Student: The target is a Rieske 2Fe-2S domain-containing protein from Betaproteobacteria.

Target sequence: MPWKKVCSLNDLEKDQIAEFDVQGVLVAVVRGENQPVVIPPMCPHLEEPLCEGVCDGRTLTCHKHLWQWDLETGNPMGLAQKPLKRYDSKVEGDTLFALIDQEILYDYE

Starting antibody Fv, numbered sequentially along each chain: VH: EVQLVESGGGLIQPGGSLRLSCAASGLTYSSSRRSWVRQAPGKGLEWVSVIYYRGNTNYADSVKGRFTISRDNSKNTLYLQMNSLRAEDTAVYYCARLVLAIDSWGQGTLVTVSS VL: DIQMTQSPSSLSASVGDRVTITCQASQDIDYYLNWYQQKPGKAPKLLIYDASSLYTGVPSRFSGSGSGTDFTFTISSLQPEDIATYYCQQNEDQSLTFGQGTRLEIK

A model of the two together, with the target as the first chain:
């Protein structure tokens, strides 16, 4: 099955945005106020790392052009014009898993 | 479509050095690992080295200390610096892109180490 | 490094036969195992990733199964174009080791 171990929850602090290599797919993990969210590592707008952005518990903000998303839904906020794509994820015990059958990518013009 | 083209192979004497290059084209953004895999004539595939998206590396025991993998992202080019070459390094060297598995391979470049 | 051992080293089979190749890892690699096909003079091609997932465009007669240390690759009905050498490869850790290969020939 394509459920892959991403990290231990012990590796995540509140509002931390961290990157993990999962069998050749780089993902970012954001631990906001709810369950951790697993996302592609780059901003939907431009190829800028989301790990250099900020999370305030619920809202993810990209550092470059300040596009924002609701972490729980992926819905764009403020200036953002594209949704935040996400990998399905689950927690079993202390371990975060993500459903990775293929790398999720954005199309940049 | 992603295309990988190796170059830099040739005939070299034991103890010598070569640098292999792998030019990539057709790449869109990808977080994939890049790797070198070799195959001695008539033999199986042998993993040589890998470089992760963020730049950390690993090597097969048979080449540690002698080979160095590197890349130039501005040129979409992967390199393998091979020093202190031995006869057993004779092989076709493939560059590879790994996303969950190696889904893109170059055509290979032959390195022959012989007196 | 994780050692990968394939069996058999070679085999011959007739068109239409079911062919099975096994791969054993020296330690638990979960299901992070890939299968490749290589024809003479060509670069390898990916067939199966994550033990059982069929790569895009690969015929459904190819399949894989297993987890932990023991893995199986199957061709349900051998075709003439399946003459090749088959390799398993683990993707669990930083070393991406291959099995030694299985050469498949048509009788």

Every structure and binding outcome here is a computational prediction, not a measurement.

Round one is heavy L27->R in CDR-H1, where leucine has no steady target contact. Would predicted binding get stronger?

Tutor: No, it is predicted to weaken. Arginine forms a salt bridge with target D107, so the contacts don't explain the decline. The starting design remains our template.

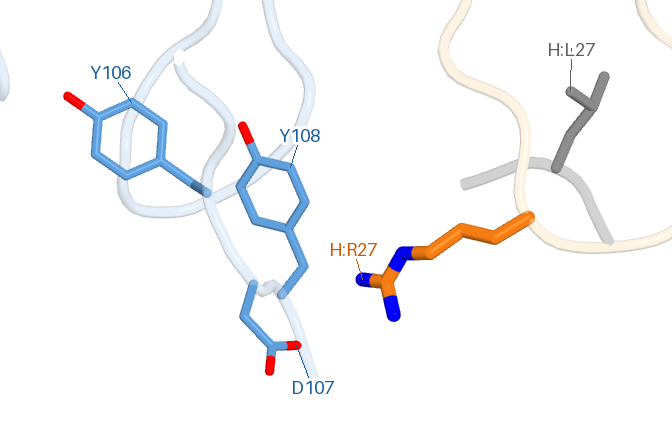
Heavy L27->R near target D107, with the old side chain gray, the new one orange and target residues blue. In every panel, a dashed line is a polar contact in that particular model; the description keeps to bonds found in a majority of the models.

Student: Light Y31 in CDR-L1 packs on target M1 and hydrogen-bonds to the M1 and W3 backbones. Is Y31->Q a downgrade?

Tutor: Yes, a predicted downgrade. Glutamine only grazes target P2 and W3, probably lacking the broad surface a ring offers the N-terminus.

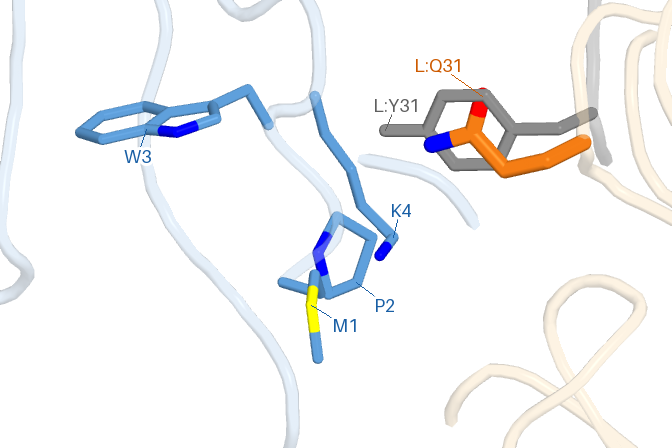
Light Y31->Q beside target M1 to K4.

Student: Heavy L100 in CDR-H3 rests against target K4 and V25, with a backbone hydrogen bond to Q23. Would you expect L100->S to destabilise the complex?

Tutor: Yes, likely severely. No reliable pose emerges, which suggests that small, polar serine cannot replace leucine's hydrophobic packing.

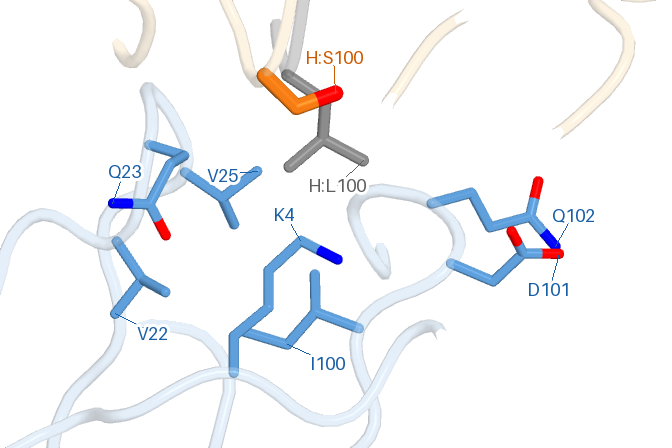
Heavy L100->S, overlaid on the template's pose, near target K4, Q23 and V25.

Student: Next is heavy S32->G/L100->G with light Y31->N/Y49->Q. Heavy S32 has no steady contact, and light framework Y49 hydrogen-bonds to target D101; the others sit as before. Which direction does predicted binding move?

Tutor: Sharply downward, with no dependable pose. Losing the leucine may contribute, but four simultaneous substitutions obscure the cause.

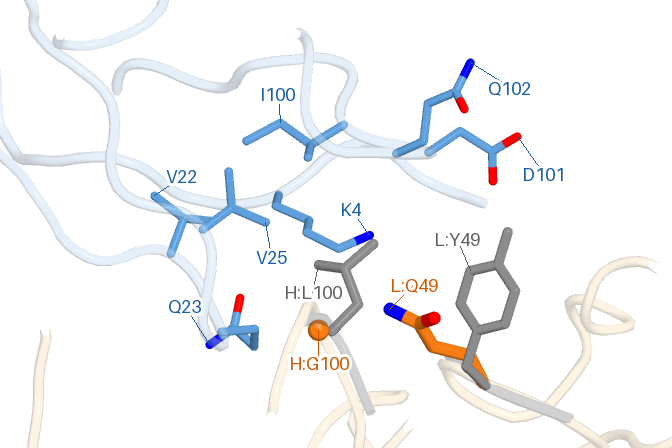
Heavy L100->G and light Y49->Q, overlaid on the template's pose, near target V25 and D101.

Student: If the binder carried light Y31->F/Y49->F, at the tyrosines bonding to target M1, W3 and D101, would predicted binding strengthen?

Tutor: Yes, it is predicted to strengthen, and this becomes the template. Light F31 packs on target P2 and K4, light F49 brushes D101, and light Y32 and E92 gain hydrogen bonds to Q23. The hydroxyls seem dispensable, though neither substitution can be credited alone.

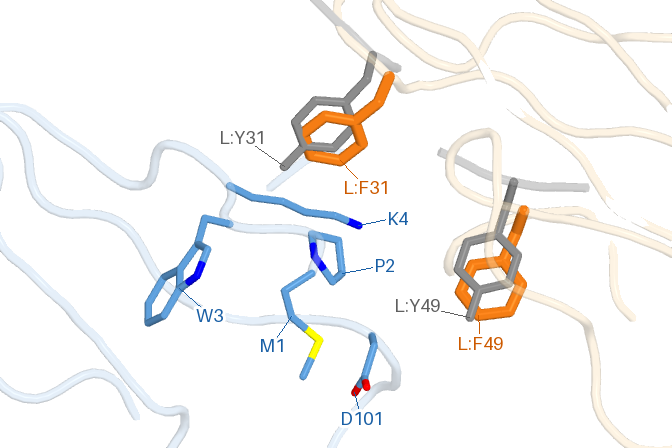
Light Y31->F/Y49->F beside target P2, K4 and D101.

Student: Heavy Y52 in CDR-H2 lies against target D21. Should Y52->F count as a downgrade?

Tutor: No, a predicted upgrade, which we carry forward. Phenylalanine only skims D21, while heavy R33 gains a salt bridge with it, though several hydrogen bonds to target Q23 disappear. Removing the hydroxyl may give the arginine better access to the acid.

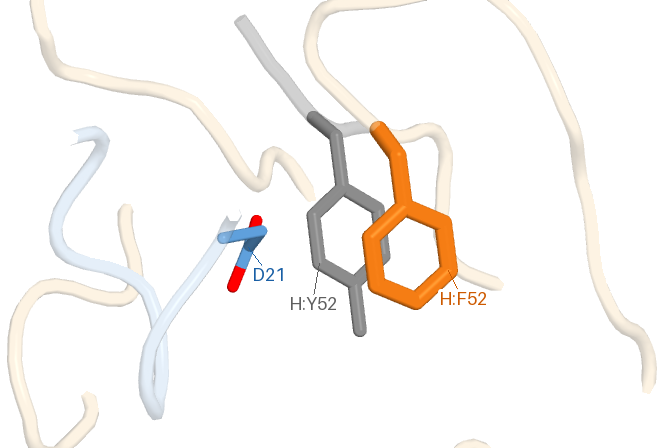
Heavy Y52->F beside target D21.

Student: In this template's CDR-H1, heavy Y29 contacts target P41, M42, E47, L105 and Y108, and heavy S32 hydrogen-bonds to D21 and G24. Would Y29->F/S32->Y destabilise the complex?

Tutor: Yes, it is likely destabilised. Heavy Y32 packs on and hydrogen-bonds to target E103, but heavy F29 has no lasting contact. That gain probably cannot repay the lost contacts.

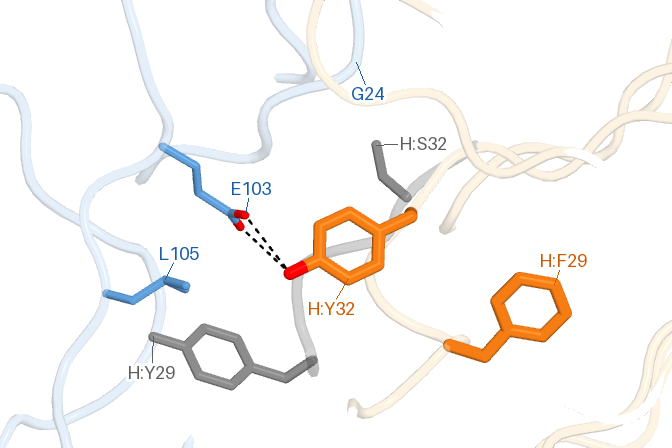
Heavy Y29->F/S32->Y near target G24, E103 and L105, with the old binder overlaid on the new pose.

Student: Now take heavy Y29->F/L98->I with light F31->Y/N91->D. Heavy Y29 sits as just described, heavy L98 grazes target Q23 and G24, light F31 packs on M1, P2 and K4, and light N91 brushes Q23. Which way does predicted binding go?

Tutor: Downward. Heavy F29 keeps only target M42 and E47, and light Y31 trades its packing for a hydrogen bond to the W3 backbone. The other two remain marginal. Reduced packing is a plausible cause.

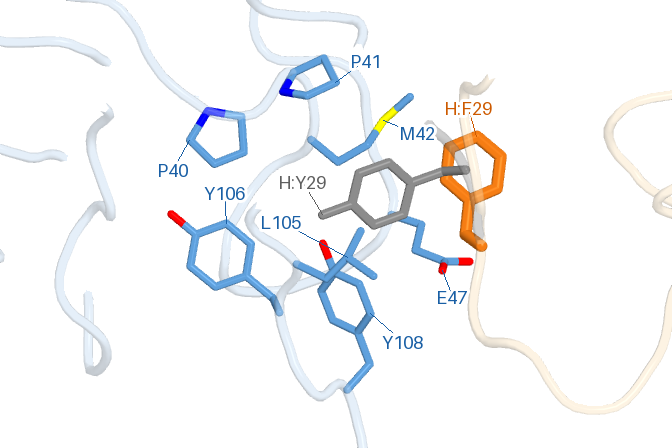
Heavy Y29->F near target P41, M42, E47 and L105.

Student: What about heavy L27->R/Y29->F/S31->I/V99->P? L27 is free and Y29 has its broad contacts, while S31 skims target E103 and V99 packs on it. Would predicted binding get stronger?

Tutor: Yes, the prediction improves, giving a new template. Heavy I31 covers target P41, M42, E103 and L105, while heavy F29 just brushes L105. Heavy R27 engages target L105 and forms a salt bridge with D107, despite the like charge of K85 nearby. Heavy P99 stays on E103, which gains bonds from heavy S32 and R97, although heavy R33 loses its D21 bridge.

Isoleucine may take over the hydrophobic patch that tyrosine covered, but no variant isolates it. L27->R fared worse alone, so context seems to matter.

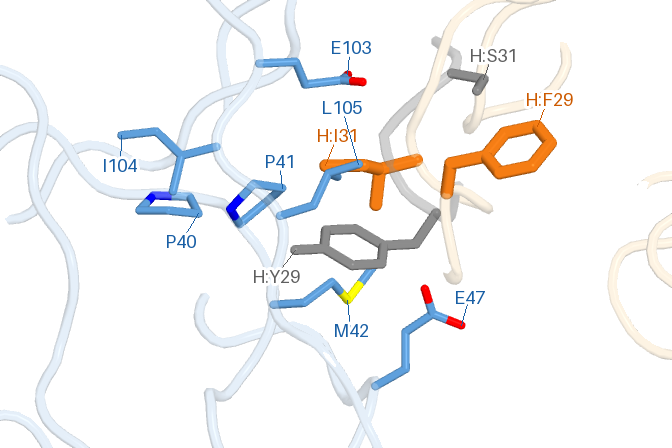
Heavy S31->I/Y29->F near target P41, M42, E103 and L105.

Student: Light S53 in CDR-L2 hardly reaches target M1. Is S53->E a downgrade?

Tutor: No, essentially a lateral move in the predictions, so the template stays. Glutamate rests on target P2, apparently a peripheral contact worth little.

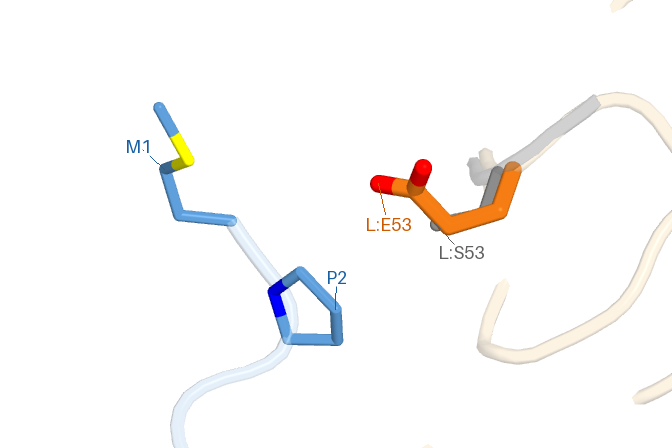
Light S53->E near target M1 and P2.

Student: Consider heavy R97->N/L100->F with light Y32->P/S53->Q. Heavy R97 bridges to target E103, and heavy L100 now packs on V25, I100 and D101. Light Y32 lies against K4 and Q23, and light S53 skims M1. Would you expect destabilisation?

Tutor: Yes, likely a large one. Heavy N97 and light Q53 make no steady contact, heavy F100 keeps only target V25, and light P32 only Q23. Losing a salt bridge and packing together probably explains it.

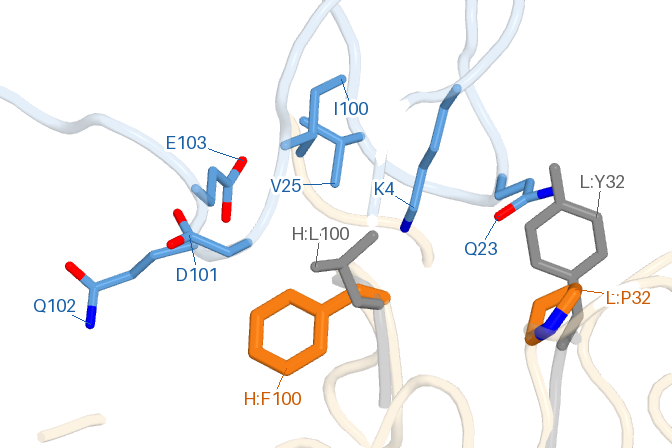
Heavy L100->F and light Y32->P near target K4, Q23, V25 and D101.

Student: Heavy S30 hydrogen-bonds to target E47, and light N91 in CDR-L3 to the Q23 backbone. Where does predicted binding move with heavy S30->G and light N91->Q?

Tutor: Steeply downward. Both bonds vanish, and heavy R27 and I31 lose contacts with target L105. Glycine has no hydroxyl, and glutamine may be too long, though their shares cannot be separated.

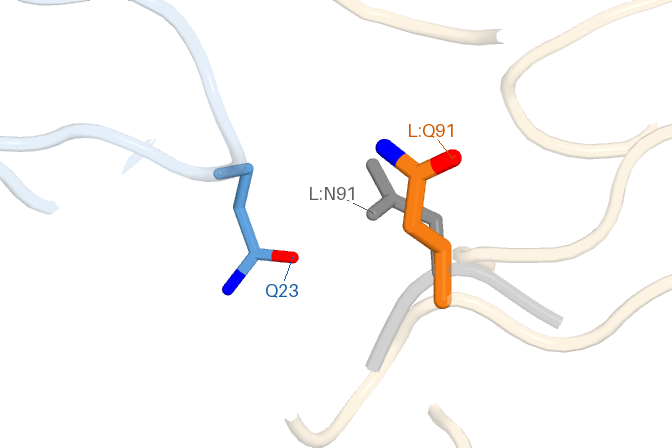
Light N91->Q beside target Q23.

Student: Heavy R27 holds target L105 and D107, while heavy L98 grazes G24. Would R27->T/L98->Y strengthen predicted binding?

Tutor: No, it is predicted to weaken instead. Threonine makes no steady contact, and tyrosine still only grazes G24. This template may need arginine's reach and charge.

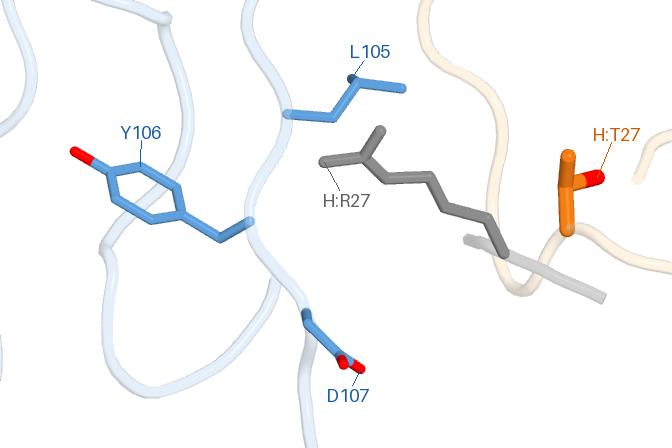
Heavy R27->T near target L105 and D107.

Student: Next comes heavy I31->R/R54->M/R97->M with light F31->L. Heavy I31 covers the patch around target M42, the arginines pair with E19 and E103, and light F31 packs on P2 and K4. Is that a downgrade?

Tutor: Yes, a large predicted downgrade, without a credible pose. Removing two salt bridges and placing a charge on a mostly hydrophobic patch could both contribute.

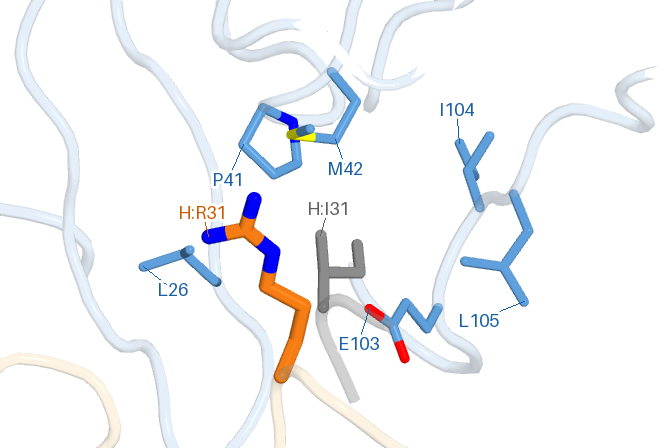
Heavy I31->R near target P41, M42, E103 and L105.

Student: Light F49 rests on target D101, and light N91 bonds to the Q23 backbone. Would F49->Y/N91->S destabilise the complex?

Tutor: Yes, likely by a wide margin. Tyrosine regains its hydrogen bonds to target D101, but serine scarcely reaches Q23, and heavy R27 and I31 again lose contacts with L105. The asparagine may help position the whole binder, though it is never changed alone.

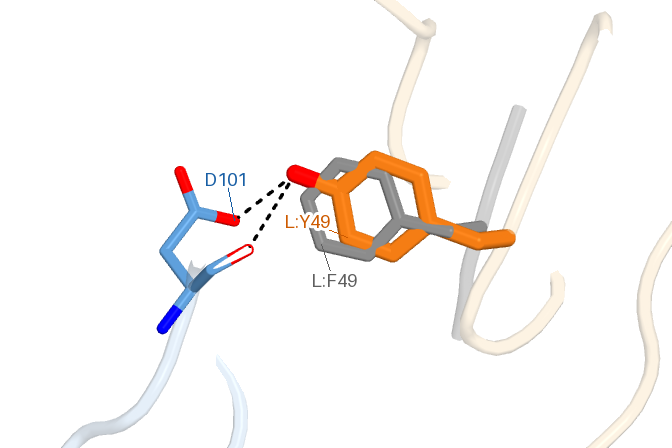
Light F49->Y beside target D101.

Student: Take heavy R27->M/P99->H with light D50->Y/N91->T. In order, the old residues engage target L105 and D107, pack on E103, form a salt bridge with K4, and bond to Q23. Which direction does predicted binding move?

Tutor: Far downward, and no trustworthy pose results. Two salt bridges lose their binder charges, a plausible but unisolated cause.

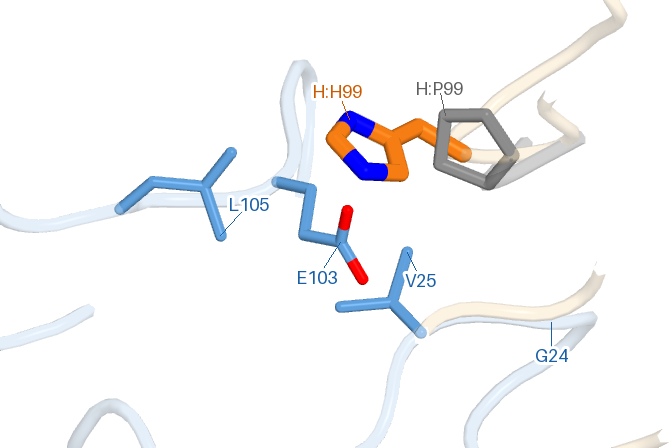
Heavy P99->H, overlaid on the template's pose, near target G24, V25 and E103.

Student: Which design is best overall?

Tutor: The round nine template, carrying heavy L27->R/Y29->F/S31->I/Y52->F/V99->P and light Y31->F/Y49->F. It is predicted to bind far better than the start, with a confidently modelled interface.

Its sequence: VH: EVQLVESGGGLIQPGGSLRLSCAASGRTFSISRRSWVRQAPGKGLEWVSVIFYRGNTNYADSVKGRFTISRDNSKNTLYLQMNSLRAEDTAVYYCARLPLAIDSWGQGTLVTVSS VL: DIQMTQSPSSLSASVGDRVTITCQASQDIDFYLNWYQQKPGKAPKLLIFDASSLYTGVPSRFSGSGSGTDFTFTISSLQPEDIATYYCQQNEDQSLTFGQGTRLEIK

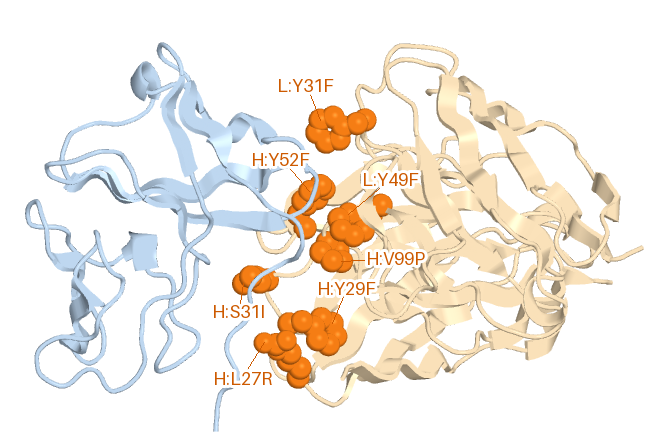
The final complex, with target pale blue, binder pale orange and side chains differing from the start as orange spheres.

Student: So what does this target want from a binder?

Tutor: The predictions favor hydrophobic packing supported by matched charges. That means leucine at heavy 100 against target V25 and I100, isoleucine at heavy 31 over P41, M42 and L105, and neighbouring heavy Y53 on L26 and M42. They favor phenylalanine at heavy 52, light 31 and light 49, with light Y32 against target K4 and Q23.

Heavy arginines 27, 54 and 97 meet target D107, E19 and E103, and light D50 meets K4. Short polar residues at heavy 30, heavy 32 and light 91 bond to target E47, E103 and Q23.

The predictions argue against small residues at heavy 100, polar amides at light 31 and, on evidence from combined substitutions, removing those charges or replacing light N91. An added salt bridge or hydrogen bond does not by itself guarantee better predicted binding.